An antibody against the bacterial DUF503 domain-containing protein faced a chemically mixed site, where helices, strands and loops placed charged side chains beside nonpolar ones. Covering such a surface meant displacing water without leaving polar groups unpaired.

Target sequence: MVVGIARYELVLHAPQNLKEKRGIVRKILGRCRERFPISAAEVGCHDLWQRASIGVAVVVADEAEADSVFARIEEEIDRIGLAEVCDRETEFVHL

Starting Fv: VH: QVQLVQSGAEVKKPGASVKVSCKASGYTFTDVGINWMRQAPGQGLEWMGWIHPEIGFTNYADKFQGRVTFTLDTSISTAYMELSRLRSDDTAVYYCARNLLVGLVRYWAFGIWGQGTLVTVSS VL: DVVMTQSPLSLPVTLGQPASISCRSSQSLLLENGNNLLHWYLQKPGQSPQLLIYLGSNRASGVPDRFSGSGSGTDFTLKISRVEAEDVGVYYCMQYLYNPYTFGQGTKLEIK

Here is the predicted structure of the unmutated complex.
Amino acid sequence: MVVGIARYELVLHAPQNLKEKRGIVRKILGRCRERFPISAAEVGCHDLWQRASIGVAVVVADEAEADSVFARIEEEIDRIGLAEVCDRETEFVHL
Amino acid sequence: QVQLVQSGAEVKKPGASVKVSCKASGYTFTDVGINWMRQAPGQGLEWMGWIHPEIGFTNYADKFQGRVTFTLDTSISTAYMELSRLRSDDTAVYYCARNLLVGLVRYWAFGIWGQGTLVTVSS
Amino acid sequence: DVVMTQSPLSLPVTLGQPASISCRSSQSLLLENGNNLLHWYLQKPGQSPQLLIYLGSNRASGVPDRFSGSGSGTDFTLKISRVEAEDVGVYYCMQYLYNPYTFGQGTKLEIK
């Protein structure tokens, strides 16, 4: 059993304040939770209105399955069209 | 074919408002954002802001904050830009442009542009 | 605001010869994923701008391969390997990393 952990660093397109940023981030998190069997939250850059850091965790059989989920999440973020993924870091916990 | 068709040229007096329309066709209007730019005669391009048709967020460049409003009518696939308290230095061609879509990936490049709308502000 | 500085501002070119336009950003446009958040547009006489190059080096659909973009960070170049009459117009670079998004002042390409 593997718990896959990913952090996505995002550049948000043109929010004018933290309220608009939070709306954008909530839309992204909601879409990802709807489409993937994951836990997700904003985990960094809370005071920056053009940046967000989001964290994701998934329970899978192996690392390859986790990486596949993380790649599809990145594609979905791009599809939403509110942010650009500028970095992704992954870690795995074997149980 | 993807098209953005803008409303016709306008002549306004200082202090008035103008509303420019941008009608989209050839794609699903709610899939990609609409940006607004302007170009004063003989000058370069200036980004005014952006609106997302699906989520309704608007972003106005600070220079225009408080004077510009972007709106939508999704039933007719049309975006609007309204600029109030017009000054003579607001004389420009105003453009709408759609973000680039390559396959399913959205880029913040302006891939399709309207033909432009000349707004002349003179006393 | 991020300042985009183009050079030259006026570029007379002999038909069939190469052309090169420089664009410098006051801040780095390079993201951690290796993307440069910079685009190039051409505005032909009497027309709306059209996208030429996105993300520093990718040609937009329908753009001839004689156009190429290069550079990274703060320094970018648009090259035309063999200028044709249809290439006449004003070329703009644009950054979209920092709000407000900003354009260069333009480079007017003319056939001499």
């Amino acid at each position: 059993m593997v718990v896959g952990i990913a952090r996505y660093e995002l550049v948000l397109h043109a929010p004018q304040n933290l309220k608009e940023k939070r709306g954008i981030v909530r839309k992204i998190l909601g879409r990802c939770r709807e489409r993937f069997p994951i836990s997700a939250a904003e985990v960094g850059c809370h005071d920056l209105w053009q940046r967000a850091s989001i964290g994701v965790a998934v329970v899978v059989a192996d690392e390859a399955e986790a990486d596949s989920v993380f790649a599809r999440i990145e594609e979905e973020i791009d599809r939403i069209g509110l942010a650009e993924v500028c970095d992704r870091e992954t870690e795995f916990v074997h149980l | 074919q993807v098209q953005l068709v803008q409303s016709g040229a306008e002549v306004k007096k200082p202090g008035a408002s103008v509303k420019v329309s941008c009608k989209a066709s050839g794609y699903t209007f709610t899939d990609v954002g609409i940006n607004w730019m302007r170009q004063a005669p003989g000058q370069g391009l200036e980004w005014m802001g952006w609106i997302h048709p699906e989520i309704g967020f608007t972003n106005y460049a600070d220079k225009f904050q408080g004077r510009v409003t972007f709106t939508l009518d999704t039933s007719i696939s049309t975006a609007y830009m309204e600029l109030s308290r017009l000054r003579s230095d607001d004389t420009a061609v105003y453009y709408c442009a759609r973000n680039l879509l390559v396959g399913l990936v959205r880029y913040w490049a302006f891939g399709i542009w309207g033909q432009g709308t000349l707004v002349t502000v003179s006393s | 605001d991020v300042v985009m500085t183009q050079s030259p501002l006026s570029l007379p070119v002999t038909l069939g010869q190469p052309a090169s336009i420089s664009c410098r950003s006051s801040q780095s446009l390079l993201l951690e994923n290796g993307n440069n958040l910079l685009h190039w547009y051409l505005q032909k006489p009497g027309q709306s701008p059209q996208l030429l190059i996105y993300l520093g080096s990718n040609r937009a659909s329908g753009v001839p391969d004689r156009f190429s973009g290069s550079g990274s960070g703060t320094d970018f170049t648009l090259k035309i390997s063999r200028v044709e009459a249809e290439d006449v117009g004003v070329y703009y670079c644009m950054q979209y990393l920092y709000n407000p998004y900003t354009f260069g002042q333009g480079t007017k390409l003319e056939i001499k």

All structures and binding outcomes were computed, and none was measured. Binder residues are marked HC (heavy chain) or LC (light chain) and numbered sequentially along each chain, while unmarked residues belong to the target. Each mutant was built from and compared with the working design, the best obtained up to that point.

## Mutant 1

HC R106→V replaced a CDR-H3 arginine whose contacts were unknown, because the starting Fv could not be placed reliably. The modelled interface was plausibly more stable, and the substitution was kept. The valine lay against G81 and formed a backbone-to-backbone hydrogen bond with D78, suggesting that a compact side chain let the loop approach closely.

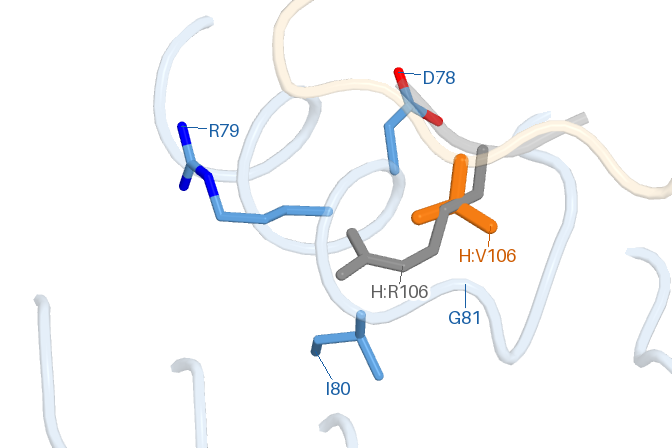
HC R106→V beside D78, R79, I80 and G81, with the old side chain gray, the new one orange and target residues blue. Dashes in these pictures mark polar contacts in a single prediction; some don't hold up in repeat predictions, and the text doesn't count them.

## Mutant 2

HC I55→F enlarged a CDR-H2 residue resting on K27 and L82. It rendered the binder far less potent in the prediction and was discarded. No dependable binding geometry emerged, perhaps because the ring did not fit where isoleucine had.

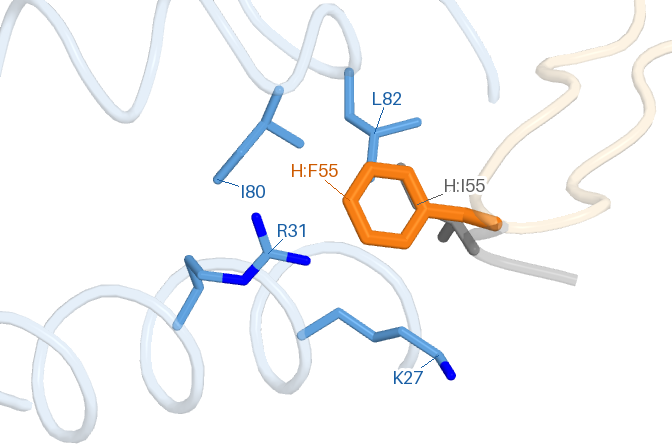
HC I55→F with K27, R31, I80 and L82.

## Mutant 3

HC E54→D/HC F57→R altered a glutamate that grazed R31 and a phenylalanine covering E20, G23 and I24. Predicted binding trailed the working design's by a wide margin, and neither substitution was kept. The mutant's placement was uncertain, and either the shorter acid or the loss of nonpolar cover could have been responsible.

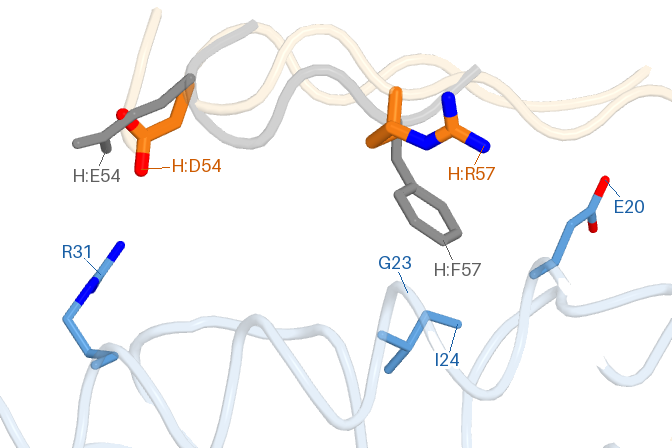
HC E54→D/HC F57→R, laid onto the earlier design's pose, with E20, G23, I24 and R31.

## Mutant 4

HC V105→R/LC Y96→T replaced a CDR-H3 valine touching D78 and a CDR-L3 tyrosine touching H13. The pair likely won on computed binding, by a large margin, and entered the working design. The arginine formed salt bridges with D78 and E84, whereas the threonine made no lasting contact. HC W50 now met H13, although two LC hydrogen bonds were lost. Charge pairing and extra room near H13 were both plausible causes.

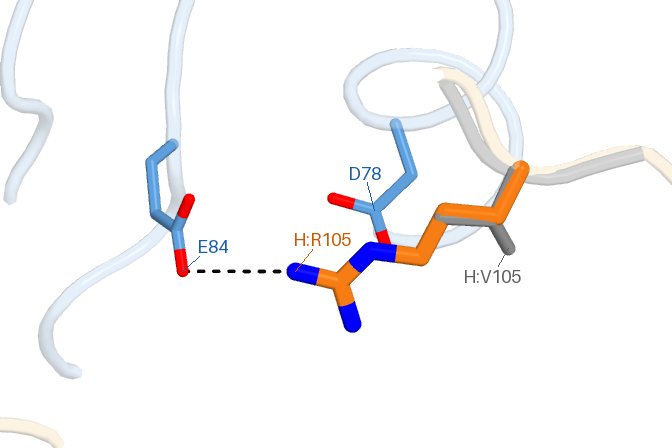
HC V105→R with D78 and E84.

## Mutant 5

HC W50→Q/LC L97→E changed the CDR-H2 tryptophan on H13 and a CDR-L3 leucine whose backbone hydrogen-bonded to the target's Q50. Severe impairment of predicted binding followed, and the pair was dropped. With no reliable complex to inspect, loss of the aromatic surface and addition of a charge both remained possible explanations.

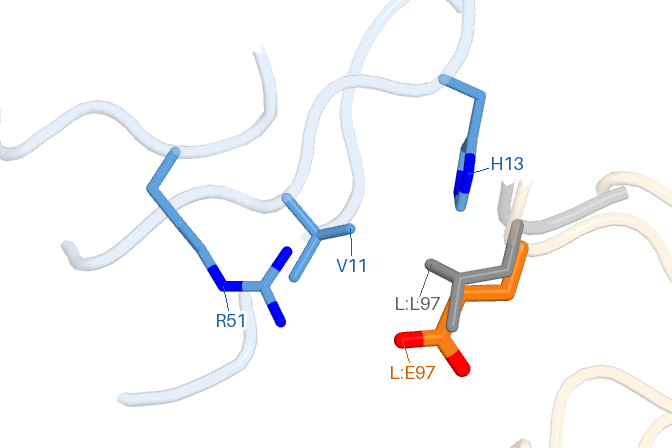
LC L97→E with V11, H13 and R51.

## Mutant 6

HC W108→R removed a CDR-H3 tryptophan that contacted V11, L12, H13, A83 and E84 and hydrogen-bonded to the G81 backbone. The modelled interface was plausibly much less stable, so tryptophan stayed. The mutant had no well-defined position, probably because a flexible cation could not replace the broad indole ring.

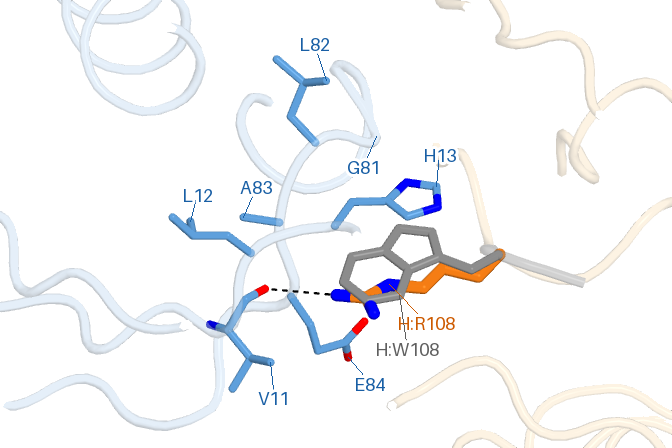
HC W108→R with V11 to H13 and G81 to E84.

## Mutant 7

HC G33→I/HC F57→L changed a CDR-H1 glycine lacking steady contacts and the phenylalanine on E20 and I24. Together they were predicted to make the binder more potent, and both were carried forward. Isoleucine reached G81, leucine lay on I24 and K27, and HC W50 traded its packing on H13 for a hydrogen bond to that residue's backbone. A closer nonpolar fit may have outweighed the loss of the bridge from HC R105 to E84.

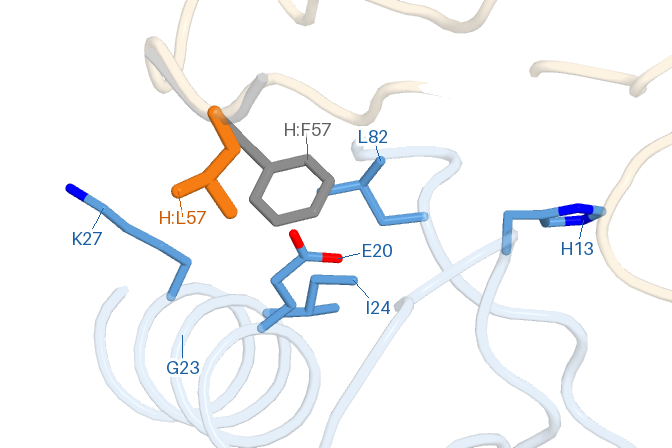
HC F57→L with H13, E20, G23, I24, K27 and L82.

## Mutant 8

HC I33→G/HC E54→D removed the side chain on G81 and shortened the glutamate that now bridged R31 and R79. Computed binding fell far behind that of the working design, which was retained. Glycine made no steady contact, and aspartate paired with K27 instead. Lost packing and insufficient reach toward the arginines may both have contributed.

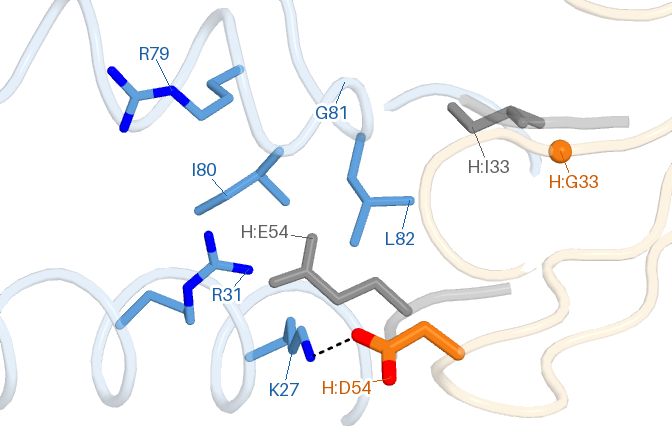
HC I33→G/HC E54→D with K27, R31 and R79 to L82.

## Mutant 9

LC L31→I/LC L37→Y altered two CDR-L1 leucines against E84, the first also touching C86. The pair likely lost heavily on predicted binding and was set aside. Isoleucine contacted V11, and tyrosine hydrogen-bonded to H13 and E84. Some HC contacts with H13, A14 and L82 disappeared, suggesting that the new bonds came at the expense of the wider fit.

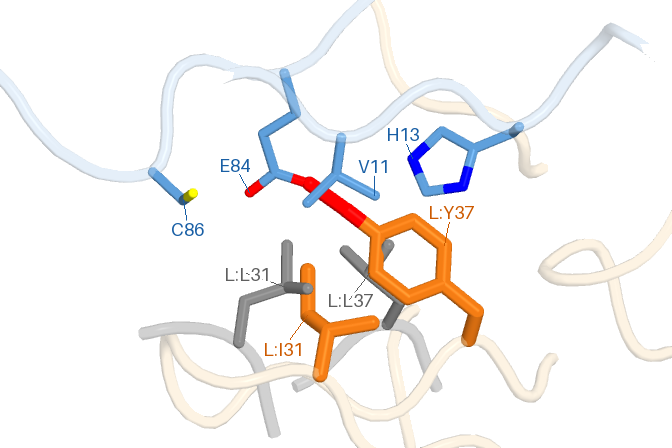
LC L31→I/LC L37→Y with V11, H13, E84 and C86.

## Mutant 10

HC W108→R recurred in the newer background, where tryptophan lay on H13 and hydrogen-bonded to it and to the G81 backbone. The computed consequence was greatly impaired binding, and the substitution was rejected. Arginine still touched H13 but bonded to the V11 backbone, so it apparently could not reproduce the indole's geometry.

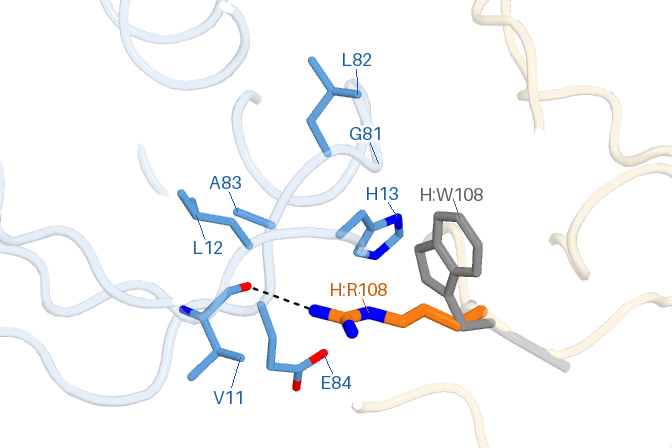
HC W108→R amid V11 to H13 and G81 to E84.

## Mutant 11

HC W108→L/LC L97→G replaced the same tryptophan and the leucine whose backbone bonded to Q50. The predicted interface was plausibly far less stable, and neither change was adopted. No trustworthy arrangement was obtained. Leucine lacked the indole's hydrogen-bond donor and glycine may have loosened CDR-L3, but their effects were not separated.

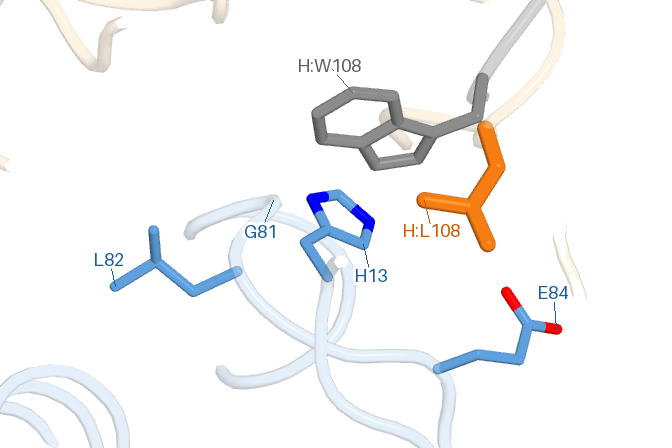
HC W108→L with H13, G81, L82 and E84.

## Mutant 12

LC E32→S removed a CDR-L1 glutamate paired with R51. It left the binder about equally potent in the prediction, and the working design stood. Serine only brushed C86, while LC L31 gained contact with V11 and LC N99 with Q16. Either the salt bridge contributed little or these contacts offset its loss.

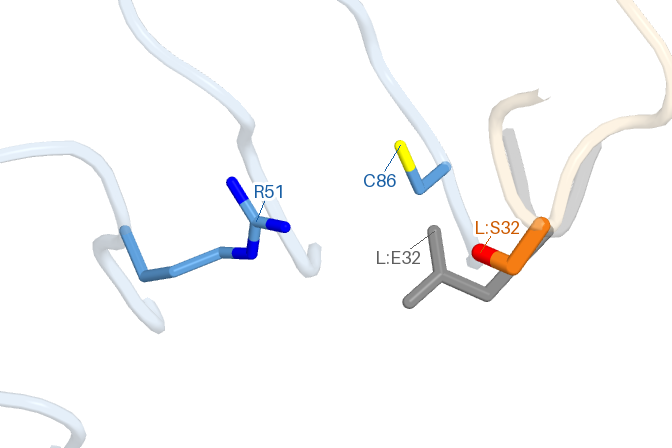
LC E32→S with R51 and C86.

## Mutant 13

HC N59→T/HC L104→N changed a CDR-H2 asparagine hydrogen-bonded to E20 and the A14 backbone, and a CDR-H3 leucine skimming R79. Modelled binding trailed that of the working design, so both were dropped. The new residues preserved those contacts, which left no local explanation. Elsewhere, HC I33 lost G81 and HC E54 lost its bridge to R79, possibly reflecting a shifted fit.

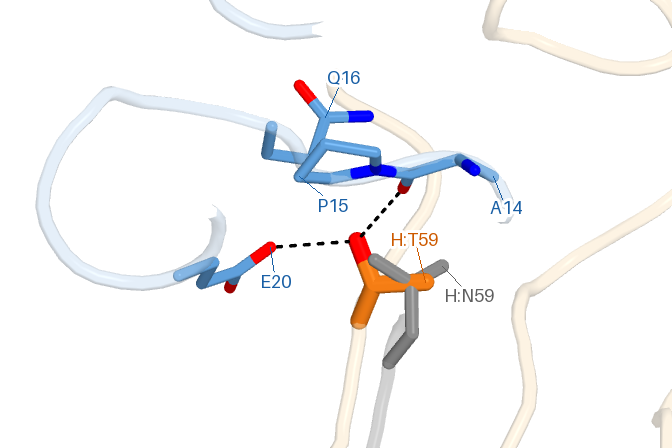
HC N59→T with A14, P15, Q16 and E20.

## Mutant 14

HC W50→I/LC T96→L replaced a tryptophan that covered I24 and L82 while bonding to the H13 backbone, and a threonine in marginal contact with H13. The pair likely lost by a large margin on computed binding and was not kept. Isoleucine rested on A14, and the leucine backbone hydrogen-bonded to H13. Losing the indole's span was one plausible cause, and renewed bulk in CDR-L3 another.

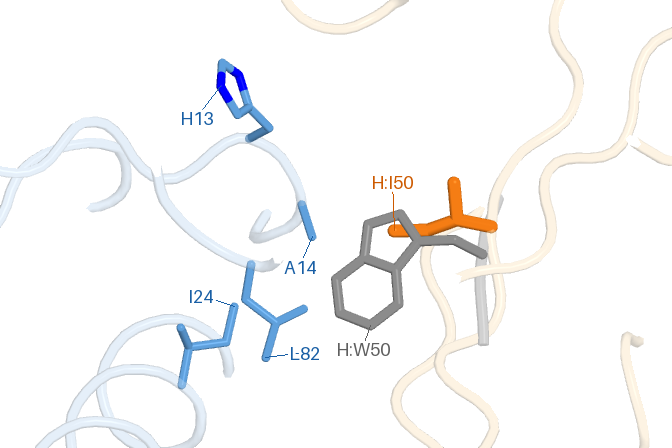
HC W50→I with H13, A14, I24 and L82.

## Mutant 15

LC L37→F enlarged a CDR-L1 leucine lying against E84. Predicted binding was impaired, and leucine was retained. The ring touched both E84 and H13, but LC Y101 no longer packed against H13 and HC W50 lost its bond to that residue's backbone. Like tyrosine at this position, phenylalanine may have crowded the histidine.

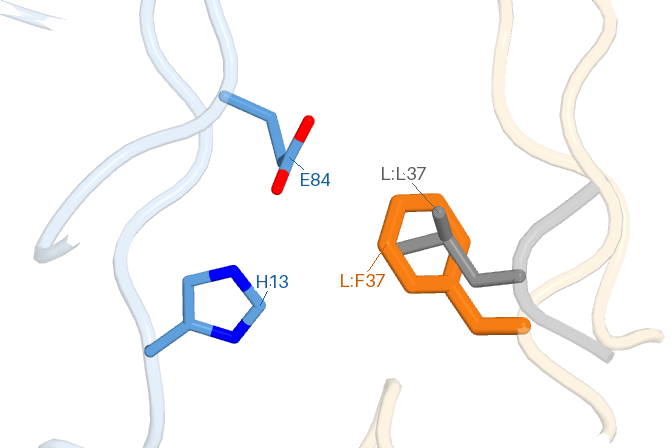
LC L37→F with H13 and E84.

## The resulting design

Mutant 7 was the best overall, with predicted binding far above that of the start. It carried HC G33→I/HC F57→L/HC V105→R/HC R106→V/LC Y96→T.

Final Fv: VH: QVQLVQSGAEVKKPGASVKVSCKASGYTFTDVIINWMRQAPGQGLEWMGWIHPEIGLTNYADKFQGRVTFTLDTSISTAYMELSRLRSDDTAVYYCARNLLVGLRVYWAFGIWGQGTLVTVSS VL: DVVMTQSPLSLPVTLGQPASISCRSSQSLLLENGNNLLHWYLQKPGQSPQLLIYLGSNRASGVPDRFSGSGSGTDFTLKISRVEAEDVGVYYCMQTLYNPYTFGQGTKLEIK

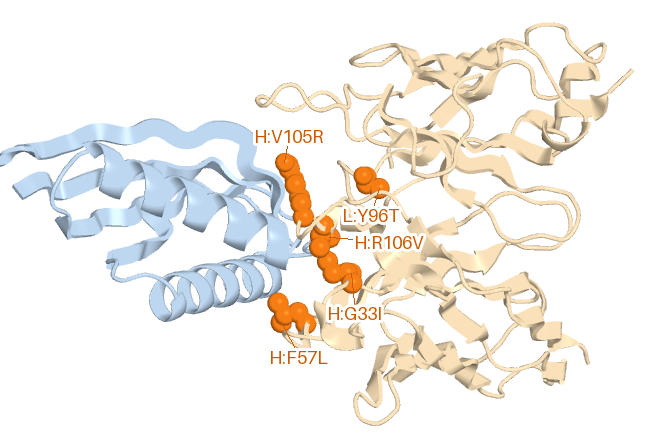
The final complex, with the target pale blue, the binder pale orange and side chains differing from the start as orange spheres.

The predictions favored two tryptophans around H13: HC W108, which also bonded to G81, and HC W50, which also covered I24 and L82. Around them they favored aliphatic side chains, namely HC V106 at G81, HC I55 at K27 and L82, and LC L37 at E84. Support for HC W50 came only from paired substitutions, as did that for nonpolar HC I33 and HC L57, small LC T96, and long charged side chains at HC E54 (facing R31 and R79) and HC R105 (facing D78). The charge on LC E32 appeared dispensable. The changes that the predictions argued against were replacing either tryptophan, shortening HC E54, and putting aromatic rings in place of HC I55 or LC L37, even where new local contacts formed.